# Changing a minibinder against a helix-turn-helix XRE-family like protein

The starting design is a 90-residue minibinder that lays its first strand alongside a strand of its target, a helix-turn-helix XRE-family like protein. Its first helix covers neighbouring strands of the target, while its second and third strands face the target's helices.

Target sequence: MLRIKEIAKEKGIALNDLANTLGITYQALNARIVGNPSLKVLIELANALDVDVRELIVPTKETTNKGRVLYMKNDAGDLIECGVWYEKS

Starting binder: SLKKRKKIVRLFLRALEVVKEVIKEHDPSQIHIFLTLENVSKEDLDWFKKEQLKIYKKYFDKEYKVEKAEQDIDYERGIIYLKLTFPPNN

In silico complex, binder last:
């Protein structure tokens, strides 16, 4: 689940303006939002919205498809976040 | 530098081991890796960008059914991204 519409609403950015920034049609933008966009597209969306790409892909806990945080140990032995994963619906 | 490049690979491989655990214990649709690196040069990040998929394929068993693997790098923040997409269940 991508948070693109939610973030655009929070920042007062119309989706048509977002599409223009990306050099695509509104219909193409909407297809990418509801589909499975490439990582390059996600980063372009994040930059256009002035957010970190990680903010786009963190689902709400109230949805049926919530992301789970991944942790690993760094060289100092501390647990750090290294990713997020999603179950199949 | 060679030391920094070895550190990048070491951390990336640790992240891949976590990915293997998720695949073995669960049924993921997507896995996203984000590694924030400190004090890395653009040259070292460019080197890793070219090598990332090669390293991934060398250390990631062929038995994992990854549909798509995508990479990118945020040079300003020193963040390495890897996105794995898995096929839907039939």
């Amino acid at each position: 689940m991508l948070r693109i519409k939610e973030i655009a609403k929070e920042k007062g950015i119309a989706l048509n303006d977002l599409a223009n920034t990306l050099g695509i049609t509104y219909q193409a933008l909407n297809a990418r939002i509801v589909g499975n966009p490439s990582l390059k597209v996600l980063i372009e969306l994040a930059n256009a919205l002035d957010v970190d790409v990680r903010e786009l892909i963190v689902p709400t806990k109230e949805t049926t498809n919530k992301g789970r945080v991944l942790y690993m140990k760094n060289d100092a032995g501390d647990l750090i976040e290294c990713g997020v994963w999603y179950e199949k619906s | 530098s060679l030391k920094k490049r070895k550190k990048i690979v070491r951390l990336f491989l640790r992240a891949l081991e976590v990915v293997k655990e998720v695949i073995k214990e669960h049924d993921p649709s997507q896995i996203h890796i984000f590694l924030t690196l400190e004090n890395v040069s653009k040259e070292d990040l460019d080197w890793f960008k070219k090598e990332q998929l090669k390293i991934y394929k060398k250390y990631f068993d062929k038995e994992y059914k990854v549909e798509k693997a995508e990479q990118d790098i945020d040079y300003e923040r020193g963040i390495i991204y890897l996105k794995l997409t898995f096929p839907p269940n039939n």

Binder residues Ser29, Gln30, His32 and Phe34 make backbone hydrogen bonds along the target's Cys82 to Tyr86. On one side, the binder's helix meets target Leu70, Met72, Asp75 and Trp85. On the other, binder Tyr81 rests against target Leu39, Ile43 and Val53.

All structures and outcomes here come from a prediction model, not from measurement, and real binding may differ. Each mutant is made from and compared with the incumbent, the best design so far. Residues belong to the binder unless marked as the target's.

## Alanine in place of Val22, aspartate in place of Ser29

Val22, in the helix, touches target Trp85. Ser29 hydrogen-bonds to the backbone of target Tyr86 and Glu87. Is this mutant predicted to be a stronger or weaker binder than the incumbent?

Neither: it is about on par. Ala22 touches target Leu70 instead. Asp29 loses the bond to target Glu87 but keeps its backbone pairing, which may be what matters here.

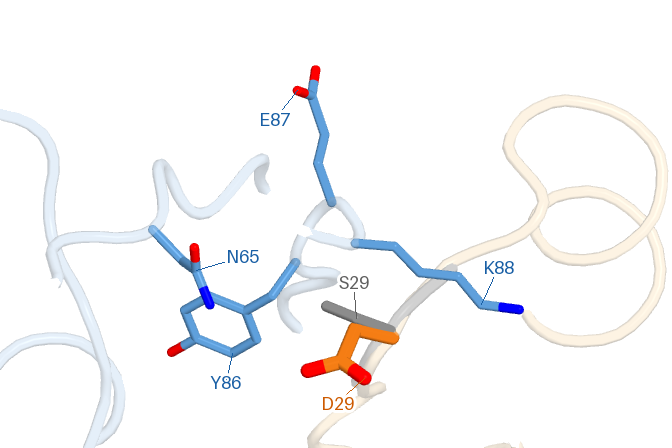
Aspartate in place of Ser29 near target Tyr86 and Lys88, with the old binder overlaid on the new pose (old side chain gray, new orange, target blue). Here and below, any dashes link polar atoms that lie close in one sampled model; the text goes by what most predictions agree on, which may be fewer bonds.

## Proline in place of Leu35, histidine in place of Lys83

Leu35 lies against target Met72, and Lys83, in the third strand, hydrogen-bonds to target Asn36 and Pro37. Are these changes neutral for predicted binding?

Yes, neutral. Pro35 only grazes the target, while His83 settles against target Ser38 and Leu39 and bonds to the latter's backbone. Gains and losses may cancel.

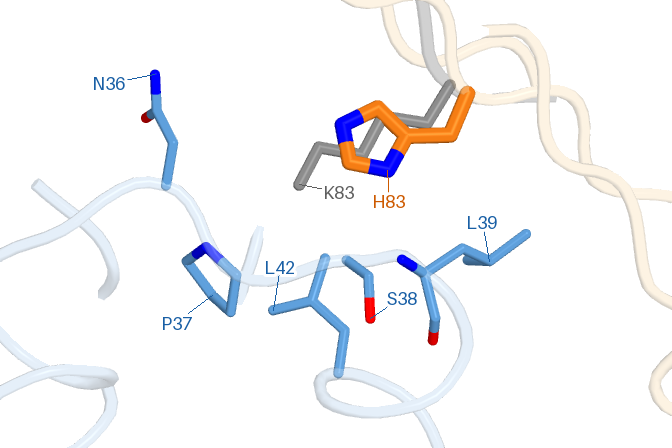
Histidine in place of Lys83, beside target Asn36 through Leu39.

## Serine in place of Thr36

Thr36, in the first strand, just brushes target Arg54. What would you expect from this change?

Expect roughly unchanged binding. Ser36 makes no lasting contact, and the missing methyl group probably contributes little.

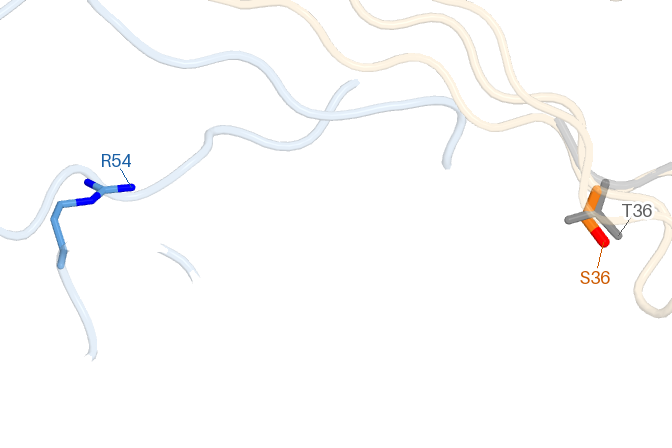
Serine in place of Thr36, near target Arg54.

## Lysine in place of His26, asparagine in place of Asp72, lysine in place of Arg77

In the loops, His26 leans on target Trp85 and Arg77 grazes target Asp52. Asp72, in the second strand, touches target Leu39 and Ile43. Do these changes weaken or strengthen the modelled grip?

Neither: it is essentially unchanged. Lys26 still covers the tryptophan, while Asn72 and Lys77 make no steady contact, suggesting that the lost contacts carry little weight here.

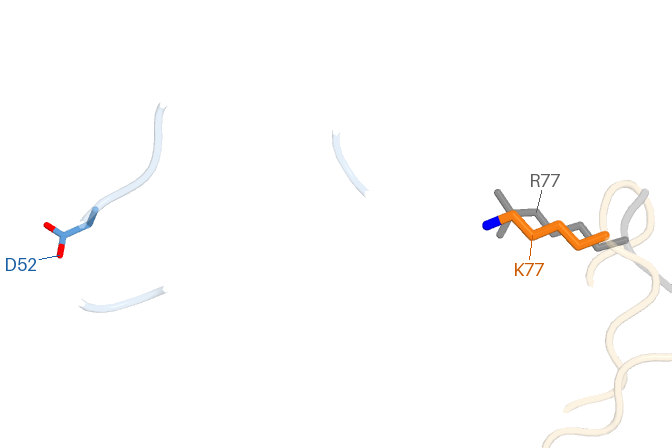
Lysine in place of Arg77, near target Asp52.

## Tryptophan in place of Asn89

Asn89, near the chain's end, touches and hydrogen-bonds to target Lys88. Is the mutant a stronger or weaker binder in the prediction?

It is about level with the incumbent. Trp89 loses the bond and hardly reaches the lysine, so this contact seems dispensable.

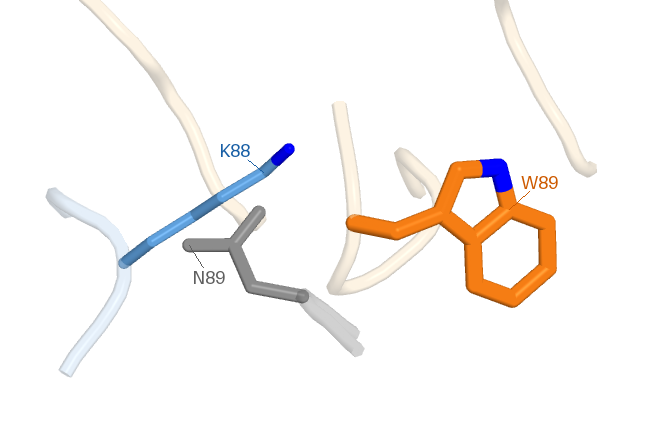
Tryptophan in place of Asn89, near target Lys88.

## Arginine in place of His32, leucine in place of both Ile33 and Lys83

His32 sits among target Ile57, Val84 and Tyr86. Ile33 skims the target's strands, and Lys83 bonds to target Asn36 and Pro37. Is this set neutral as far as computed binding goes?

Yes. Arg32 keeps its backbone pairing and its contact with target Tyr86, Leu33 stays marginal, and Leu83 disengages. The preserved strand pairing may be enough to absorb the losses.

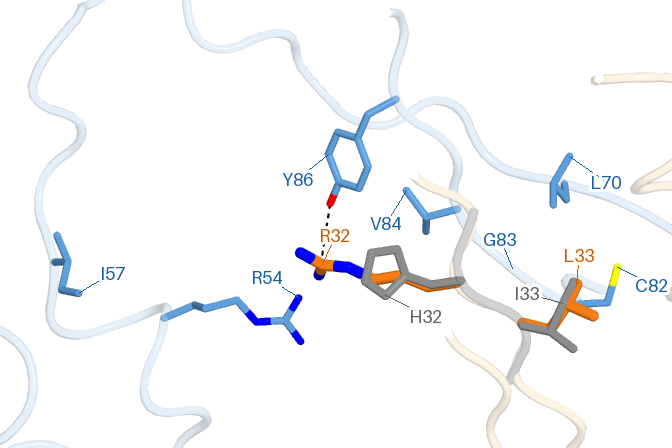
Arginine in place of His32 and leucine in place of Ile33, near target Ile57, Leu70, Val84 and Tyr86.

## Glutamate in place of Asp27

Loop residue Asp27 holds target Lys88 through packing, a salt bridge and a backbone hydrogen bond. What would you expect from a longer acid?

Expect much the same binding. Glu27 retains only the backbone bond, so the salt bridge is probably worth little, as is common on protein surfaces.

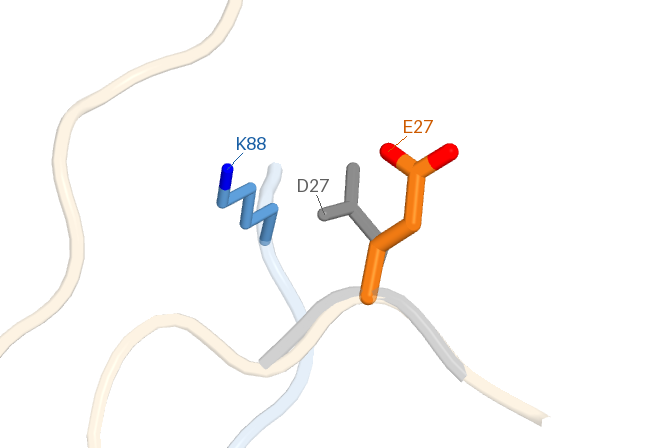
Glutamate in place of Asp27 near target Lys88, with the old binder overlaid on the new pose.

## Isoleucine in place of His32

His32 pairs with the backbone of target Val84 and touches target Ile57, Val84 and Tyr86. Does isoleucine weaken or strengthen the predicted grip?

It strengthens it, and this mutant becomes the incumbent. Ile32 keeps the pairing and the contact with target Ile57. Nearby, Gln30 gains packing with target Tyr86, Phe34 reaches target Val58, and Thr36 bonds to target Arg54. A hydrophobic, beta-branched residue suits a strand and may seat this one better.

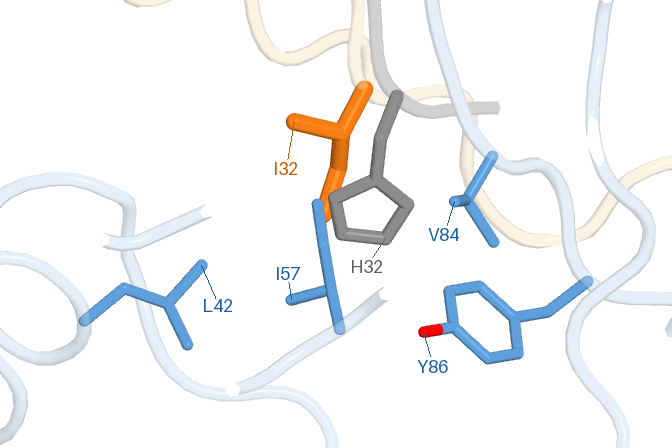
Isoleucine in place of His32, among target Leu42, Ile57, Val84 and Tyr86.

## Phenylalanine in place of Ile33, glutamine in place of Glu70, aspartate in place of Asn89

Ile33 has only glancing contacts, and Asn89 bonds to target Lys88. Glu70, in the second strand, touches target Ser38 and Leu39 and bonds to the latter's backbone. Is this mutant predicted to bind more strongly or more weakly?

More weakly. Gln70 lets go of target Leu39, and Leu11 of target Met72. Phe33 remains marginal, while Asp89 gains a salt bridge to the lysine. An acid at position 70 may better suit the exposed backbone at the start of the target's helix, but no single change can be blamed.

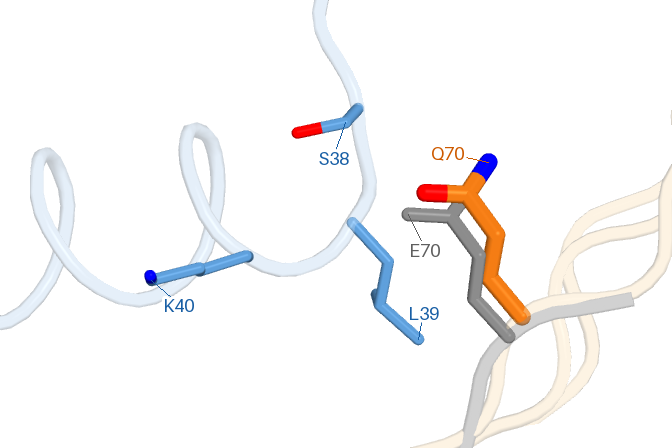
Glutamine in place of Glu70, beside target Ser38, Leu39 and Lys40.

## Glutamate in place of Asp72, phenylalanine in place of Leu82

Asp72 touches target Leu39 and Ile43, while Leu82, in the third strand, has no stable target contact. Is this pair neutral for modelled binding?

No, it is beneficial, and both changes are carried forward. Glu72 keeps the same partners, Phe82 brushes target Leu39, and Tyr81 gains contact with target Arg54. The sheet may fit more closely, though either change could be responsible.

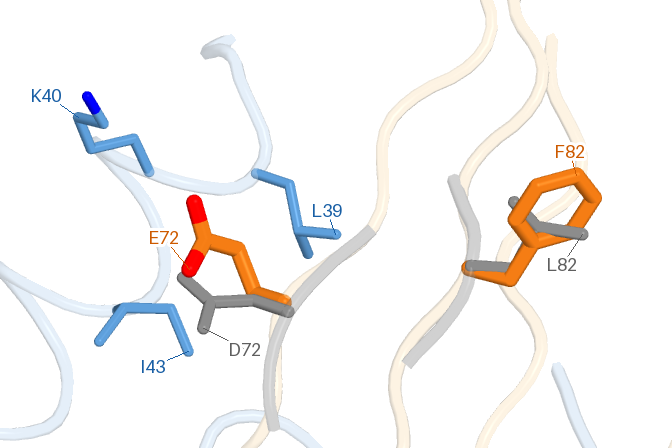
Glutamate in place of Asp72 and phenylalanine in place of Leu82, near target Leu39, Lys40 and Ile43.

## Tyrosine in place of Gln30, glutamine in place of Lys83

Both original residues hydrogen-bond to target Asn36, and Gln30 also pairs with target Tyr86. What would you expect on replacing them?

Expect weaker binding, likely. Tyr30 and Gln83 both bond to the backbone of target Pro37, and neither bonds to target Asn36. Glu70 loses its packing, and Tyr81 leaves target Arg54. The bulky tyrosine may shift the sheet, but its effect is not isolated.

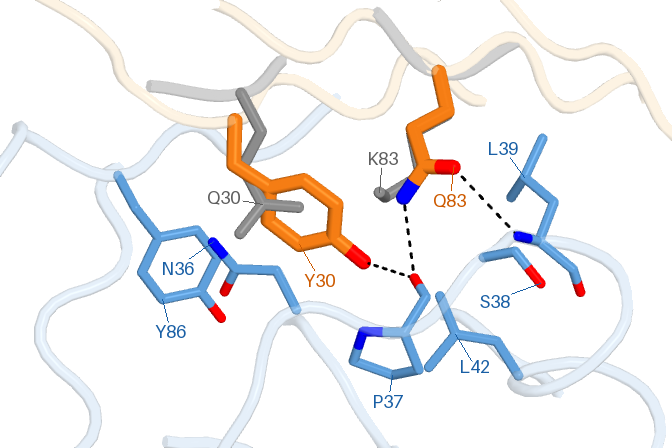
Tyrosine in place of Gln30 and glutamine in place of Lys83, near target Asn36, Pro37, Leu39 and Tyr86.

## Methionine in place of Thr36, alanine in place of Pro88

Thr36 now bonds to target Arg54, and Pro88, in the tail, grazes target Lys88. Do these changes loosen or tighten the computed grip?

Neither. Both new residues touch those partners only lightly, so the threonine's hydrogen bond appears optional.

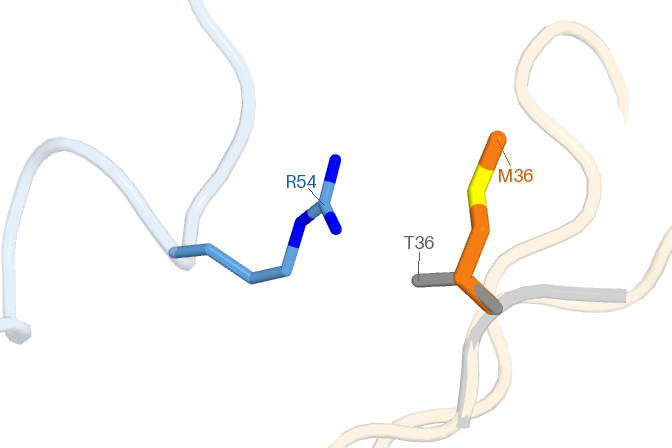
Methionine in place of Thr36, near target Arg54.

## Glutamate in place of Asp74

Asp74, in the second strand, only just reaches target Asp52. Is this mutant predicted to be stronger or weaker than the incumbent?

Weaker. Glu74 brings its negative charge close to that aspartate. Arg77 loses packing with target Asp52, as do Ile79 and Tyr81 with target Arg54. Repulsion plausibly lifts this edge of the sheet.

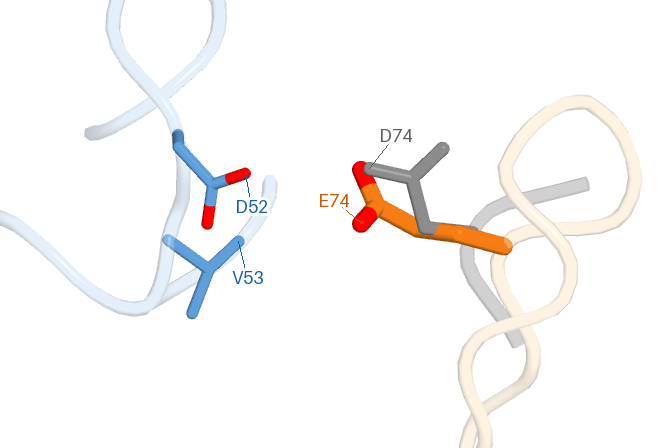
Glutamate in place of Asp74, near target Asp52 and Val53.

## Leucine in place of Val22, serine in place of Gln30, isoleucine in place of Leu84

Val22 now touches target Leu70 and Trp85, and Gln30 engages target Asn36 and Tyr86. Leu84, in the third strand, has no steady target partner. Are these changes neutral in the prediction?

No, they are beneficial, and all three join the incumbent. Leu22 keeps the same partners, Ser30 retains only its backbone pairing, and Ile84 stays out of the interface. Leucine may fill its space better, but the contacts do not explain the gain.

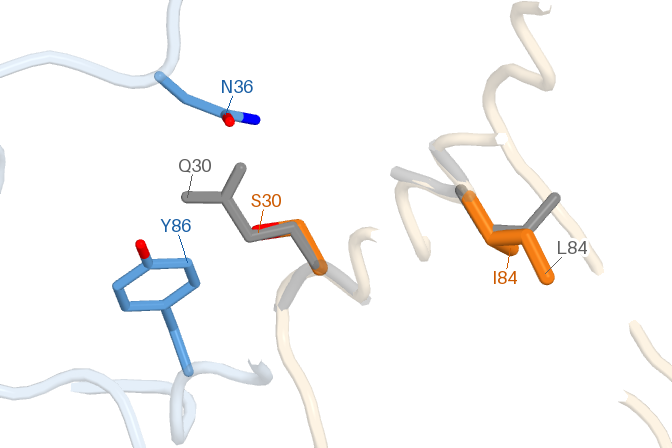
Serine in place of Gln30 and isoleucine in place of Leu84, with target Asn36 and Tyr86.

## Isoleucine in place of Leu11, tyrosine in place of Lys68, aspartate in place of Tyr81

Leu11, in the helix, touches target Met72, and Lys68, in the second strand, skims target Ser38. Tyr81 lies across target Leu39, Ile43, Val53 and Arg54. What would you expect from this mutant?

Expect far weaker binding. Asp81 and Tyr68 make no lasting contact, and Ile11 scarcely reaches the methionine. Ile32 and Phe34 also come away from target Ile57. Trading an aromatic ring for a short acid against a hydrophobic patch is the likeliest cause, though that change is not tested alone.

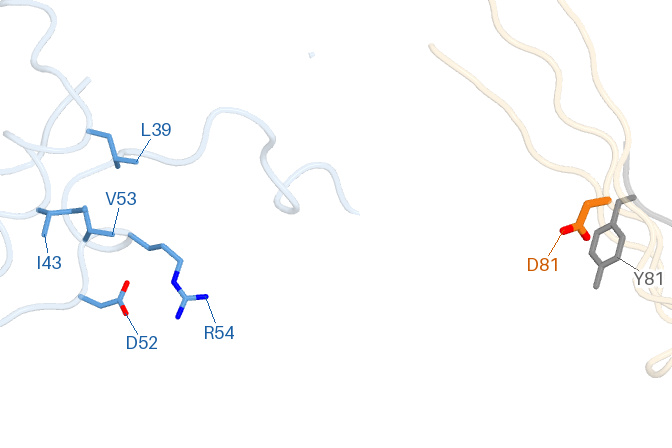
Aspartate in place of Tyr81, facing target Leu39, Ile43, Asp52, Val53 and Arg54.

## Tyrosine in place of His26

His26 rests on target Trp85. Does a larger ring weaken or strengthen the predicted grip?

Neither: the grip is essentially unchanged. Tyr26 rests on the same tryptophan, as lysine does in an earlier mutant, so this loop position seems tolerant.

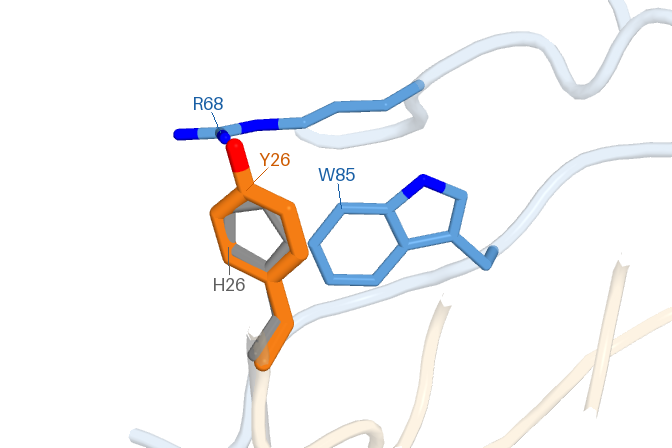
Tyrosine in place of His26, near target Arg68 and Trp85.

## What this target wants from a binder

The best design carries Leu22, Ser30, Ile32, Glu72, Phe82 and Ile84, and is predicted to bind far better than the start.

Final binder: SLKKRKKIVRLFLRALEVVKELIKEHDPSSIIIFLTLENVSKEDLDWFKKEQLKIYKKYFDKEYKVEKAEQEIDYERGIIYFKITFPPNN

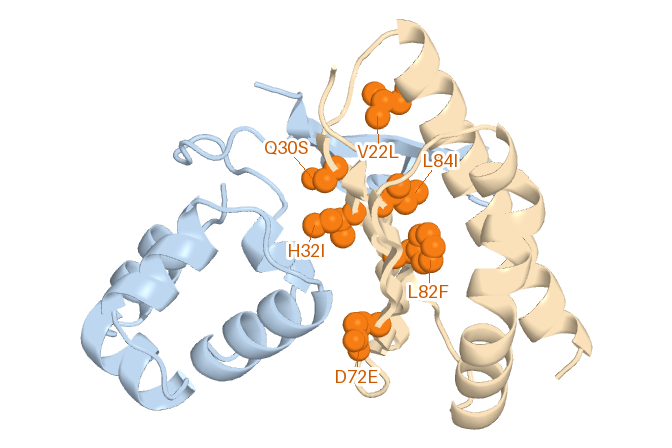
The final complex, with the target pale blue, the binder pale orange and the changed side chains as orange spheres.

The predictions favor a binder strand paired with target Cys82, Val84 and Tyr86, with hydrophobic side chains on both sides. Branched Ile32 and aromatic Phe34 cover target Ile57, and aromatic Tyr81 spans target Leu39, Ile43, Val53 and Arg54. From the helix, aliphatic Leu11, Val18 and Leu22 cover target Met72, Leu70 and Trp85.

Around this core, the favored design has glutamates at positions 70 and 72 beside target Leu39, and a small serine at 30. Only Ile32 shows its benefit alone, while the other gains come in groups. Positions 26, 27, 36 and 89 tolerate some change.

The predictions argue against a longer acid at position 74, near target Asp52. With less certainty about the individual changes, they also argue against an acid at 81, glutamine at 70, and tyrosine at 30 together with glutamine at 83.